# A nanobody interface on the flagellar protein FliT

The target was FliT, a flagellar protein from Burkholderiaceae, represented by a sequence that may be a single domain.

Target sequence: MEKPEMDQMSLIEHVLSITREIDHAVQMADWTEAARLTEERSPYLMSITAEQTPASLALVRQLQAIDTALLANAKAAQAELQVEYRTAMDRLSQAGAYQAAAQL

Its site comprised a helical stretch carrying R41, L45 and M46, a loop from I48 to Q52, and a helical face from P54 to L71. The binder was a 119-residue nanobody with three binding loops, CDR1 to CDR3.

Starting design: EVQLLESGGGLVQPGGSLRLSCAASGRIERIFGSAWFRQAPGKERELVSEIQGTGSTNYADSVKGRFTISRDNSKNTLYLQMNSLKPEDTAVYYCNALALLGFGLGDYWGQGTLVTVSS

Predicted complex (target, then binder):
């Protein structure tokens, strides 16, 4: 009656474990580690089939909830980086304009 | 990016029929479940019908026997056949999918299609 290793439930639990590590790396802004873990997760994630029991589907929904949250966090961090870059470029332009005016 | 696009809504008389379609665009590796929701003005969005990856279906009591959900995996298209339509079926209908993309899982929603059932 027992299944060997790598049944769908065990596979989903393993993917959940890696996904929680990715989430932690994202929270720490460790994008190199997040990327490494995402690559590590990929073959396991792709082995989860569409046909799931109600119990295993509940775990797939937990996985989806974590992925949704970490994607939102990554997008927010990316957007803030773009704003910081634009602000810095605006400050450099203003500083340059002040320096030119002071030389007059 | 994945987009779900609903179509097939419109104005229909009571007793009439409509077929809604939801086409998915983008790179979808796997669909774990798909559903139709609806939202009437001033009301909360409610589940109308769902179809799981196994093919198992579920229907809200208010639509059982009148609505049929189906999916064509070759076209990545979800359908809702709506028969014997009633004024209380008037709502914006939304397509939903729990799906795997190349990098992770997502819960995706369409923009909605309006169904009006009126004399």
């Amino acid at each position: 009656m027992e299944k060997p290793e790598m049944d769908q439930m065990s596979l989903i639990e393993h993917v959940l474990s890696i996904t929680r590590e990715i989430d932690h790396a994202v929270q720490m802004a460790d994008w190199t580690e997040a990327a490494r873990l995402t690559e590590e997760r990929s073959p396991y994630l792709m082995s989860i089939t569409a046909e799931q029991t109600p119990a295993s589907l509940a775990l797939v929904r937990q996985l989806q909830a974590i992925d949704t949250a970490l994607l939102a966090n990554a997008k927010a961090a990316q957007a803030e980086l773009q704003v910081e870059y634009r602000t810095a470029m605006d400050r450099l332009s203003q500083a340059g304009a002040y320096q030119a005016a002071a030389q007059l | 990016e994945v987009q779900l696009l609903e179509s097939g809504g419109g104005l229909v008389q009571p007793g009439g029929s409509l077929r809604l379609s939801c086409a998915a665009s983008g790179r979808i590796e796997r669909i774990f479940g798909s559903a139709w929701f609806r939202q009437a003005p001033g009301k909360e969005r409610e589940l109308v019908s769902e179809i799981q990856g196994t093919g198992s279906t579920n229907y809200a009591d208010s639509v059982k026997g009148r609505f049929t959900i189906s999916r064509d995996n070759s076209k990545n298209t979800l359908y809702l056949q709506m028969n014997s339509l009633k004024p209380e079926d008037t709502a914006v209908y939304y397509c939903n999918a729990l799906a795997l993309l190349g990098f992770g899982l997502g819960d995706y929603w369409g923009q909605g299609t309006l169904v009006t059932v009126s004399s």

Numbering is sequential along each chain rather than by an antibody scheme, and residues belong to the binder unless assigned to the target. No design was made or tested; all structures and binding effects are predictions. Each round mutated the running best and was compared with it.

## The three loops across the site

Round 1 combined R30N+G53K+L105Y. R30 had hydrogen-bonded to the backbone of target M46 and I48, G53 had grazed target A50 and E51, and L105 had rested on target V60, L63 and Q64. Predicted binding was reduced. No reliable pose emerged, and the loss could not be assigned to one mutation.

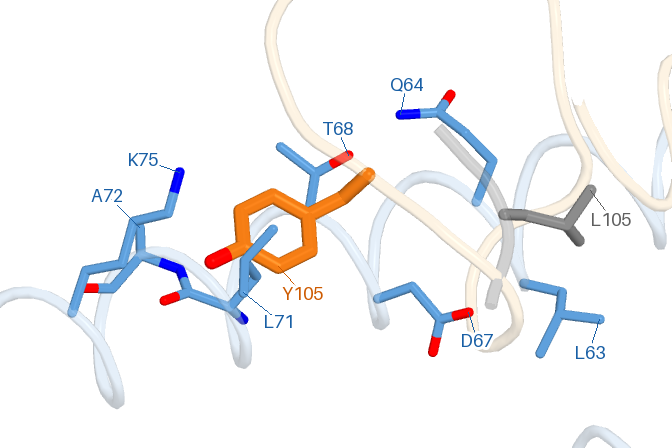
L105Y near target L63, Q64 and D67, overlaid on the earlier pose, with the old side chain gray, the new one orange and target residues blue. Dashes in these pictures mark polar contacts in a single prediction; the text counts only contacts that most of the models share.

In round 2, Q52S shortened a CDR2 glutamine that lay against target L57. The variant came out behind in the prediction. Its placement was uncertain, but serine was plausibly too short to preserve that contact.

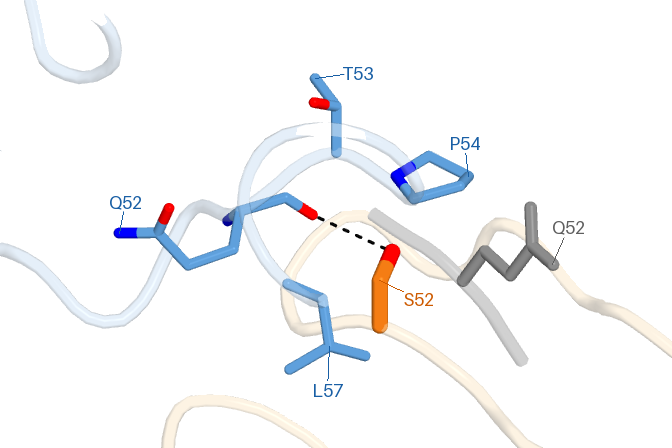
Q52S beside target Q52, P54 and L57.

Round 3 introduced T54S+S56I in CDR2, where T54 touched target E51 and S56 had no steady partner. The predicted effect was positive, and both mutations were carried forward. S54 still met target E51 and I56 made no lasting contact, leaving the gain unexplained.

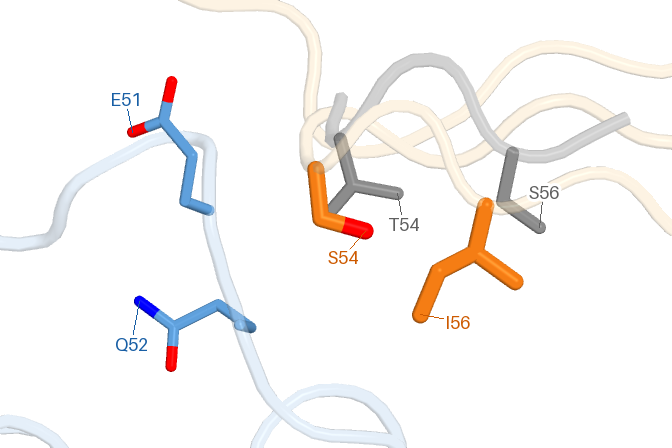
T54S+S56I near target E51 and Q52.

Round 4 tested I31T+F32L+F103Y. I31 had brushed target A50, F32 had covered target I48, T49, A50 and V60, and the backbone of F103 had hydrogen-bonded to target R41. The combination was computed to be strongly unfavorable. Without a dependable pose, its cause remained unclear.

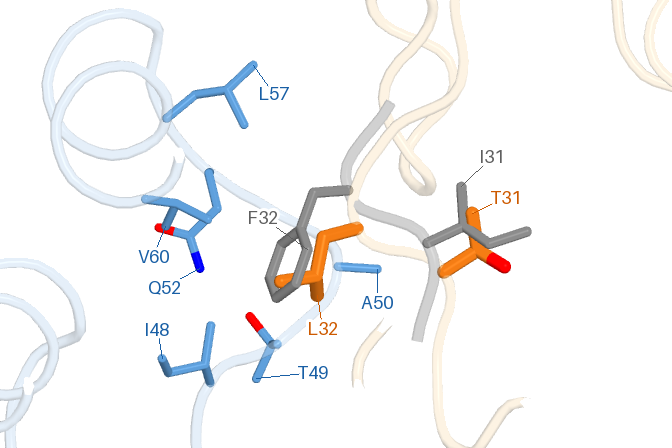
F32L and I31T near target I48, T49, A50 and V60.

## The target loop and its flanking helices

Round 5 applied Q52S to the updated running best, again replacing the glutamine on target L57. Predicted binding was reduced. Serine only skimmed target A50, Q52 and L57, and although neighboring residues gained contacts, CDR1 lost some with target M46, T49 and A50. The longer side chain probably helped seat the binder.

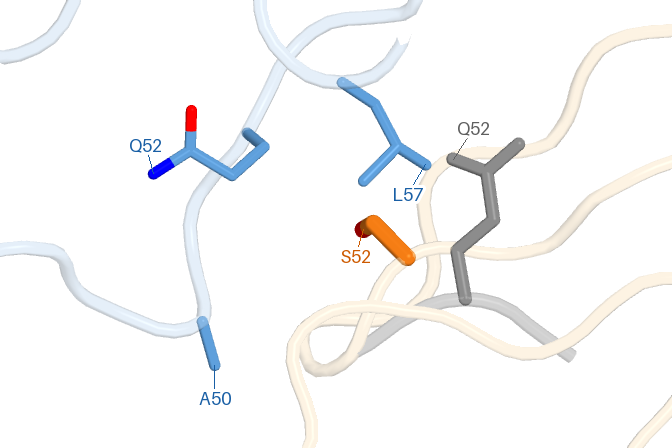
Q52S with target A50, Q52 and L57.

In round 6, I31Y+F103Y placed tyrosines at the light contact with target A50 and at the backbone bond to target R41. The predicted effect was negative. Both interactions persisted, but a salt bridge between E50 and target R61 disappeared, perhaps through an indirect adjustment to the larger side chains.

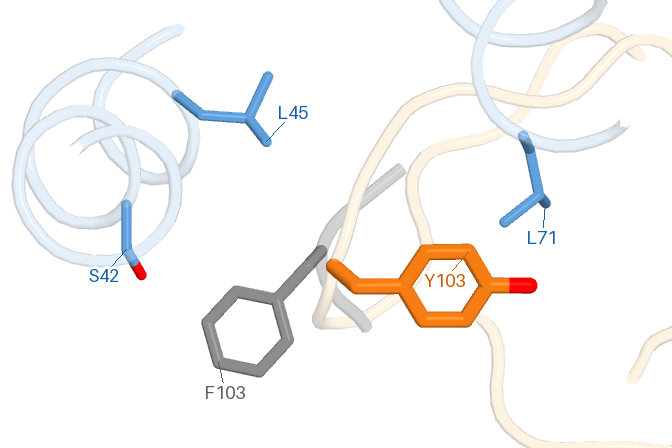
F103Y near target S42, L45 and L71.

Round 7 trimmed CDR3 with F103L+L105G. F103 had bonded to target R41, while L105 had covered target V60, L63 and Q64 and bonded through its backbone to target D67. The pair came out behind in the prediction. The binder shifted, the backbone of L103 bonded to target D67, and G105 scarcely reached the helix. Removing leucine's nonpolar surface was a likely, though not isolated, cause.

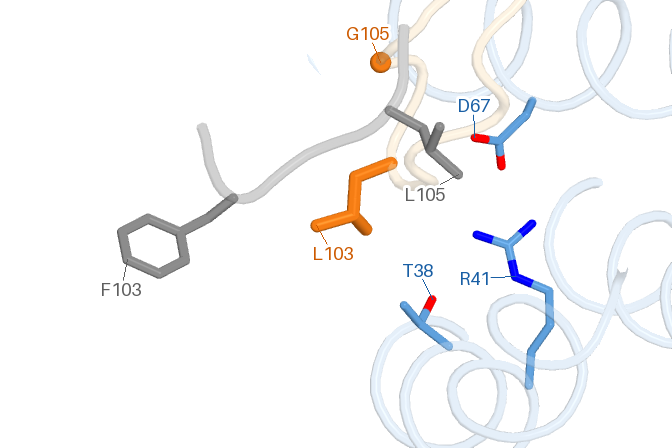
L105G and F103L near target T38, R41 and D67, with the earlier binder overlaid on the new pose.

Round 8 brought together F32L+G33A+G102D. F32 had spanned the target loop and V60, G33 had lacked a stable contact, and G102 had grazed target M46. The set was computed to be favorable and entered the running best. L32 touched only target A50, A33 reached target L57, and D102 lightly met target S42, L45 and M46. E50 also gained target L57, and F37 target R61. Repacking around target L57 may have helped, but no mutation could be credited alone.

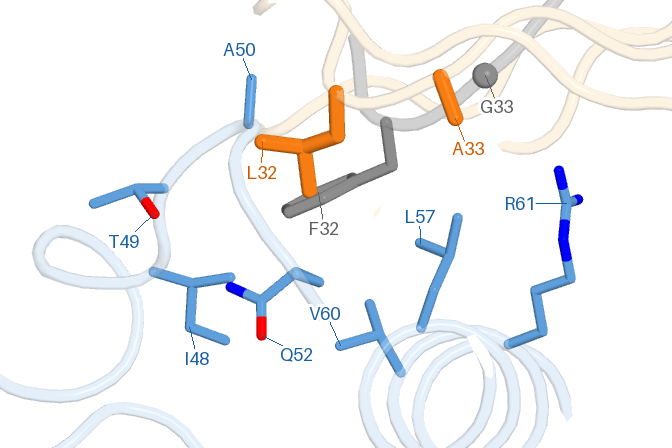
F32L and G33A near target A50, L57 and V60.

Round 9 made A33G+Q52S+D102G. A33 had rested on target L57 and D102 had skimmed target M46 and its neighbors; Q52 now contacted target A50 through Q52 and L57, bonding to the backbone of target E51 and Q52. Predicted binding was reduced. S52 retained only target Q52, both glycines made faint contacts, and R30 lost its bond to target M46. The smaller residues probably covered the site less well.

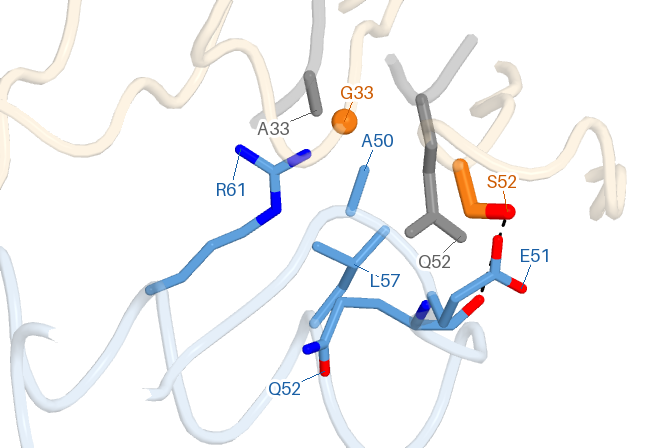
Q52S and A33G near target E51, Q52 and L57.

## CDR3 at target R61 and Q64

In round 10, I31G+G53S+L98N altered two residues at the edge of target A50 and a leucine lying on target Q64. The variant came out far behind in the prediction. No trustworthy pose was obtained; a polar amide may have replaced leucine poorly, although either other mutation could have contributed.

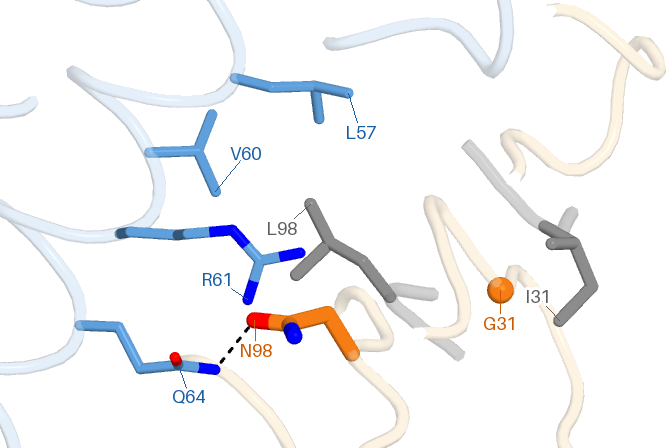
L98N and I31G, shown with target L57, V60, R61 and Q64.

Round 11 paired N96S+L105W. N96 had hydrogen-bonded to target R61, and L105 had nestled among target L45, V60, L63 and Q64. The predicted effect was strongly negative. The binder could not be placed with confidence, but serine may have fallen short of the arginine, or tryptophan may have crowded the helix.

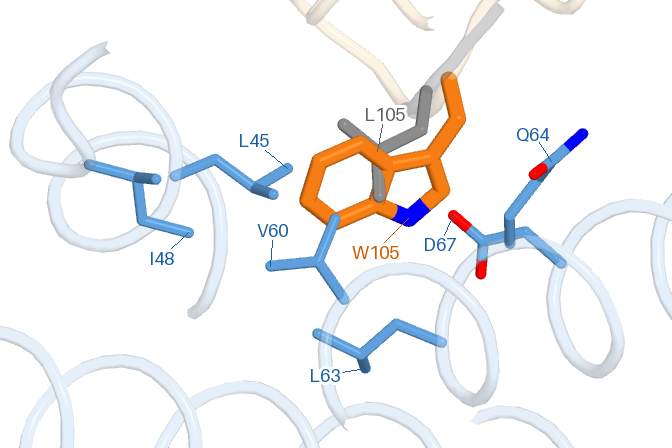
L105W among target L45, V60, L63 and Q64.

Round 12 examined S54P+L98I. S54 had formed hydrogen bonds with the backbone of target A50, one through its own backbone, while L98 had touched target Q64. Predicted binding was greatly reduced. I98 contacted target R61 and Q64, but P54 only grazed target A50. Proline has neither a backbone NH nor a hydroxyl, which could explain the missing bonds, though isoleucine's branching may also have mattered.

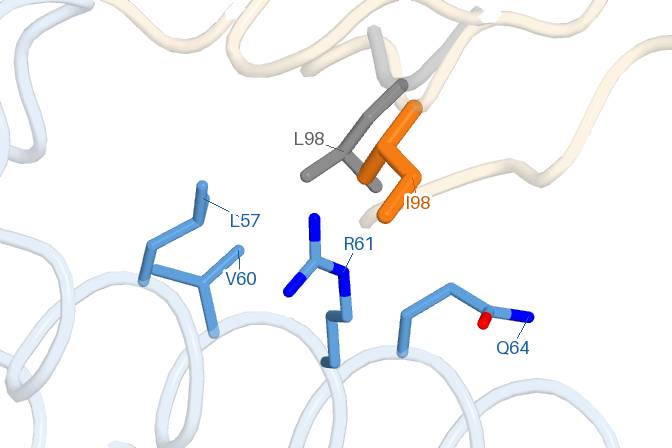
L98I near target R61 and Q64.

## CDR1 at the edge of the site

Round 13 made the single mutation E29L, at a glutamate that by then had no steady target contact. It came out ahead in the prediction and was retained. L29 settled on target M46, probably because leucine suits methionine's nonpolar side chain better than a carboxylate does. R30, L32 and I56 gained target T49, V60 and P54, respectively, while some contacts with target L57 and R61 lapsed.

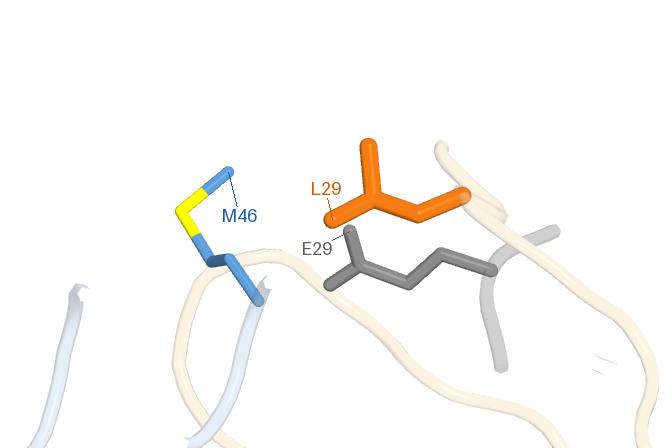
E29L beside target M46, with the earlier binder overlaid on the new pose.

In round 14, I31T replaced the isoleucine that brushed target A50. Predicted binding was essentially unchanged, and the running best kept I31. Threonine made the same marginal contact, suggesting little dependence on this side chain.

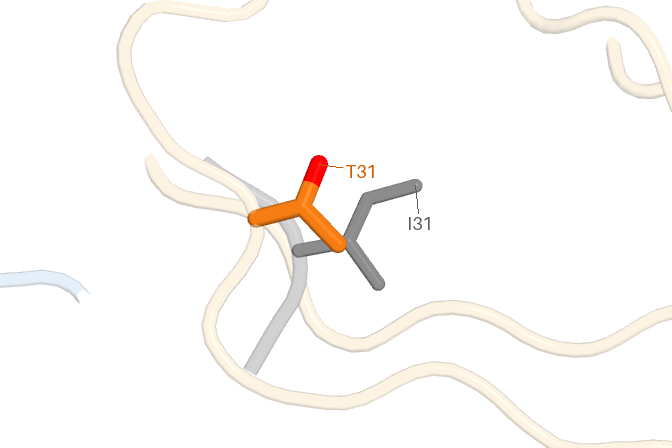
I31T, with no target residue close enough to be drawn.

Round 15 tested I28V+I31T+D107N. I28 had no regular partner, I31 bordered target A50, and D107 lay on target Q64. The combination was computed to be highly unfavorable. The pose moved, bringing V28 and T31 toward target A101 and L104, while L32 left target V60 and I56 left target P54. N107 gained a hydrogen bond to target Q64, which apparently did not offset the rearrangement.

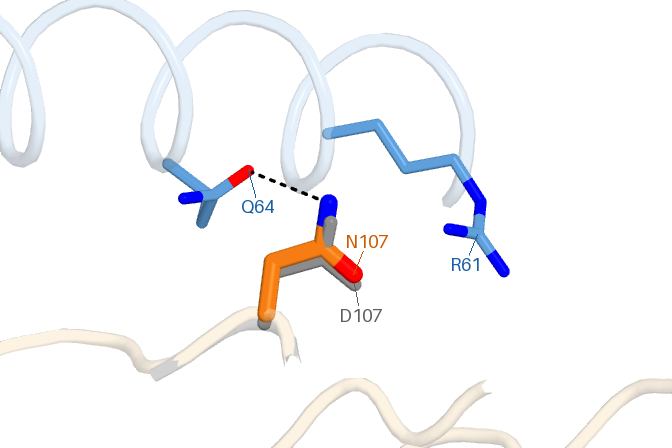
D107N near target R61 and Q64, with the earlier binder overlaid on the new pose.

## Along the helical face

Round 16 introduced L98Y where leucine lay against target R61 and Q64. The predicted effect was severely negative. No credible pose resulted, possibly because the rigid ring did not fit the space leucine had occupied. Asparagine and isoleucine had also appeared here only in strongly disfavored variants, suggesting a need for leucine's particular shape.

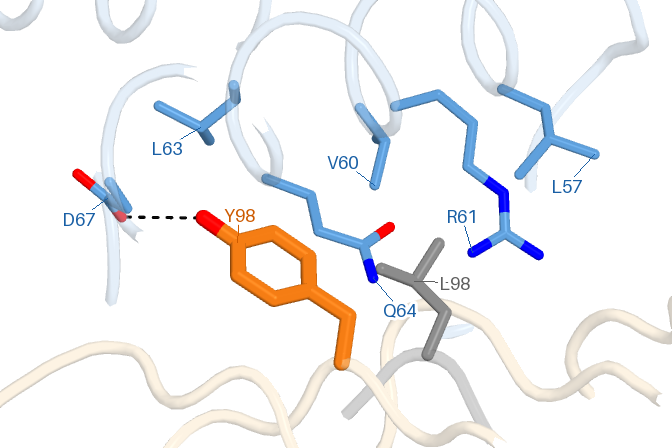
L98Y near target V60, R61 and Q64.

In round 17, Q52S+D107N changed the residues touching target L57 and Q64, respectively. The variant came out behind in the prediction. N107 stayed on target Q64, but S52 had no steady contact and the salt bridge from E50 to target R61 was lost. Since Q52S was unfavorable alone, it may have accounted for this result.

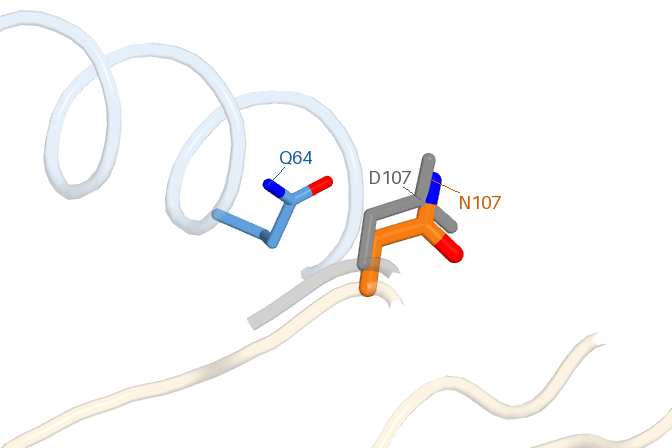
D107N beside target Q64.

Round 18 removed an aromatic ring with F103S, at the residue whose backbone bonded to target R41. Predicted binding stayed about the same, so the mutation was not adopted. That bond disappeared, as did the one from L105 to target D67, while L100 gained target M46. The ring therefore seemed to contribute little.

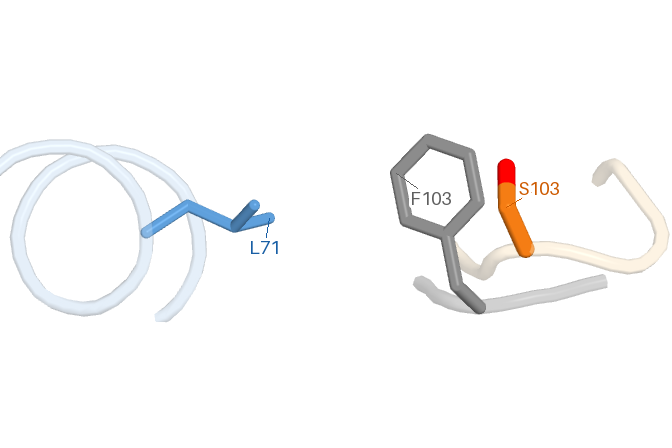
F103S near target L71.

## What FliT wants from a binder

The overall best came from round 13 and carried E29L+F32L+G33A+T54S+S56I+G102D. It came out far ahead of the starting design in the prediction, with moderate confidence in its modelled interface.

Final design: EVQLLESGGGLVQPGGSLRLSCAASGRILRILASAWFRQAPGKERELVSEIQGSGITNYADSVKGRFTISRDNSKNTLYLQMNSLKPEDTAVYYCNALALLDFGLGDYWGQGTLVTVSS

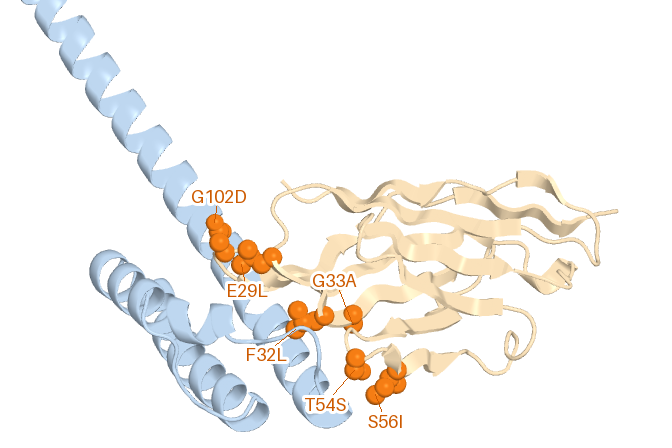
The final complex, with the target pale blue, the binder pale orange and the mutated side chains as orange spheres.

The predictions favored leucines on the target's helices: L29 on target M46, L98 against target R61 and Q64, and L105 over target V60, L63 and Q64. They also favored the reach of Q52 toward target L57. Single mutations supported positions 29, 52 and 98, whereas the evidence for 105 came from combinations.

Around these, the best model used R30 to bond to the backbone of target M46 and I48, and acidic E50 to pair with target R61. Nonpolar L32, I56 and L100 covered target V60, P54 and L45, and D107 lay on target Q64. Positions 31 and 103 tolerated threonine and serine, respectively. The predictions argued against serine at 52 and tyrosine at 98 and, less directly, against proline at 54 and glycine or large aromatics at 105.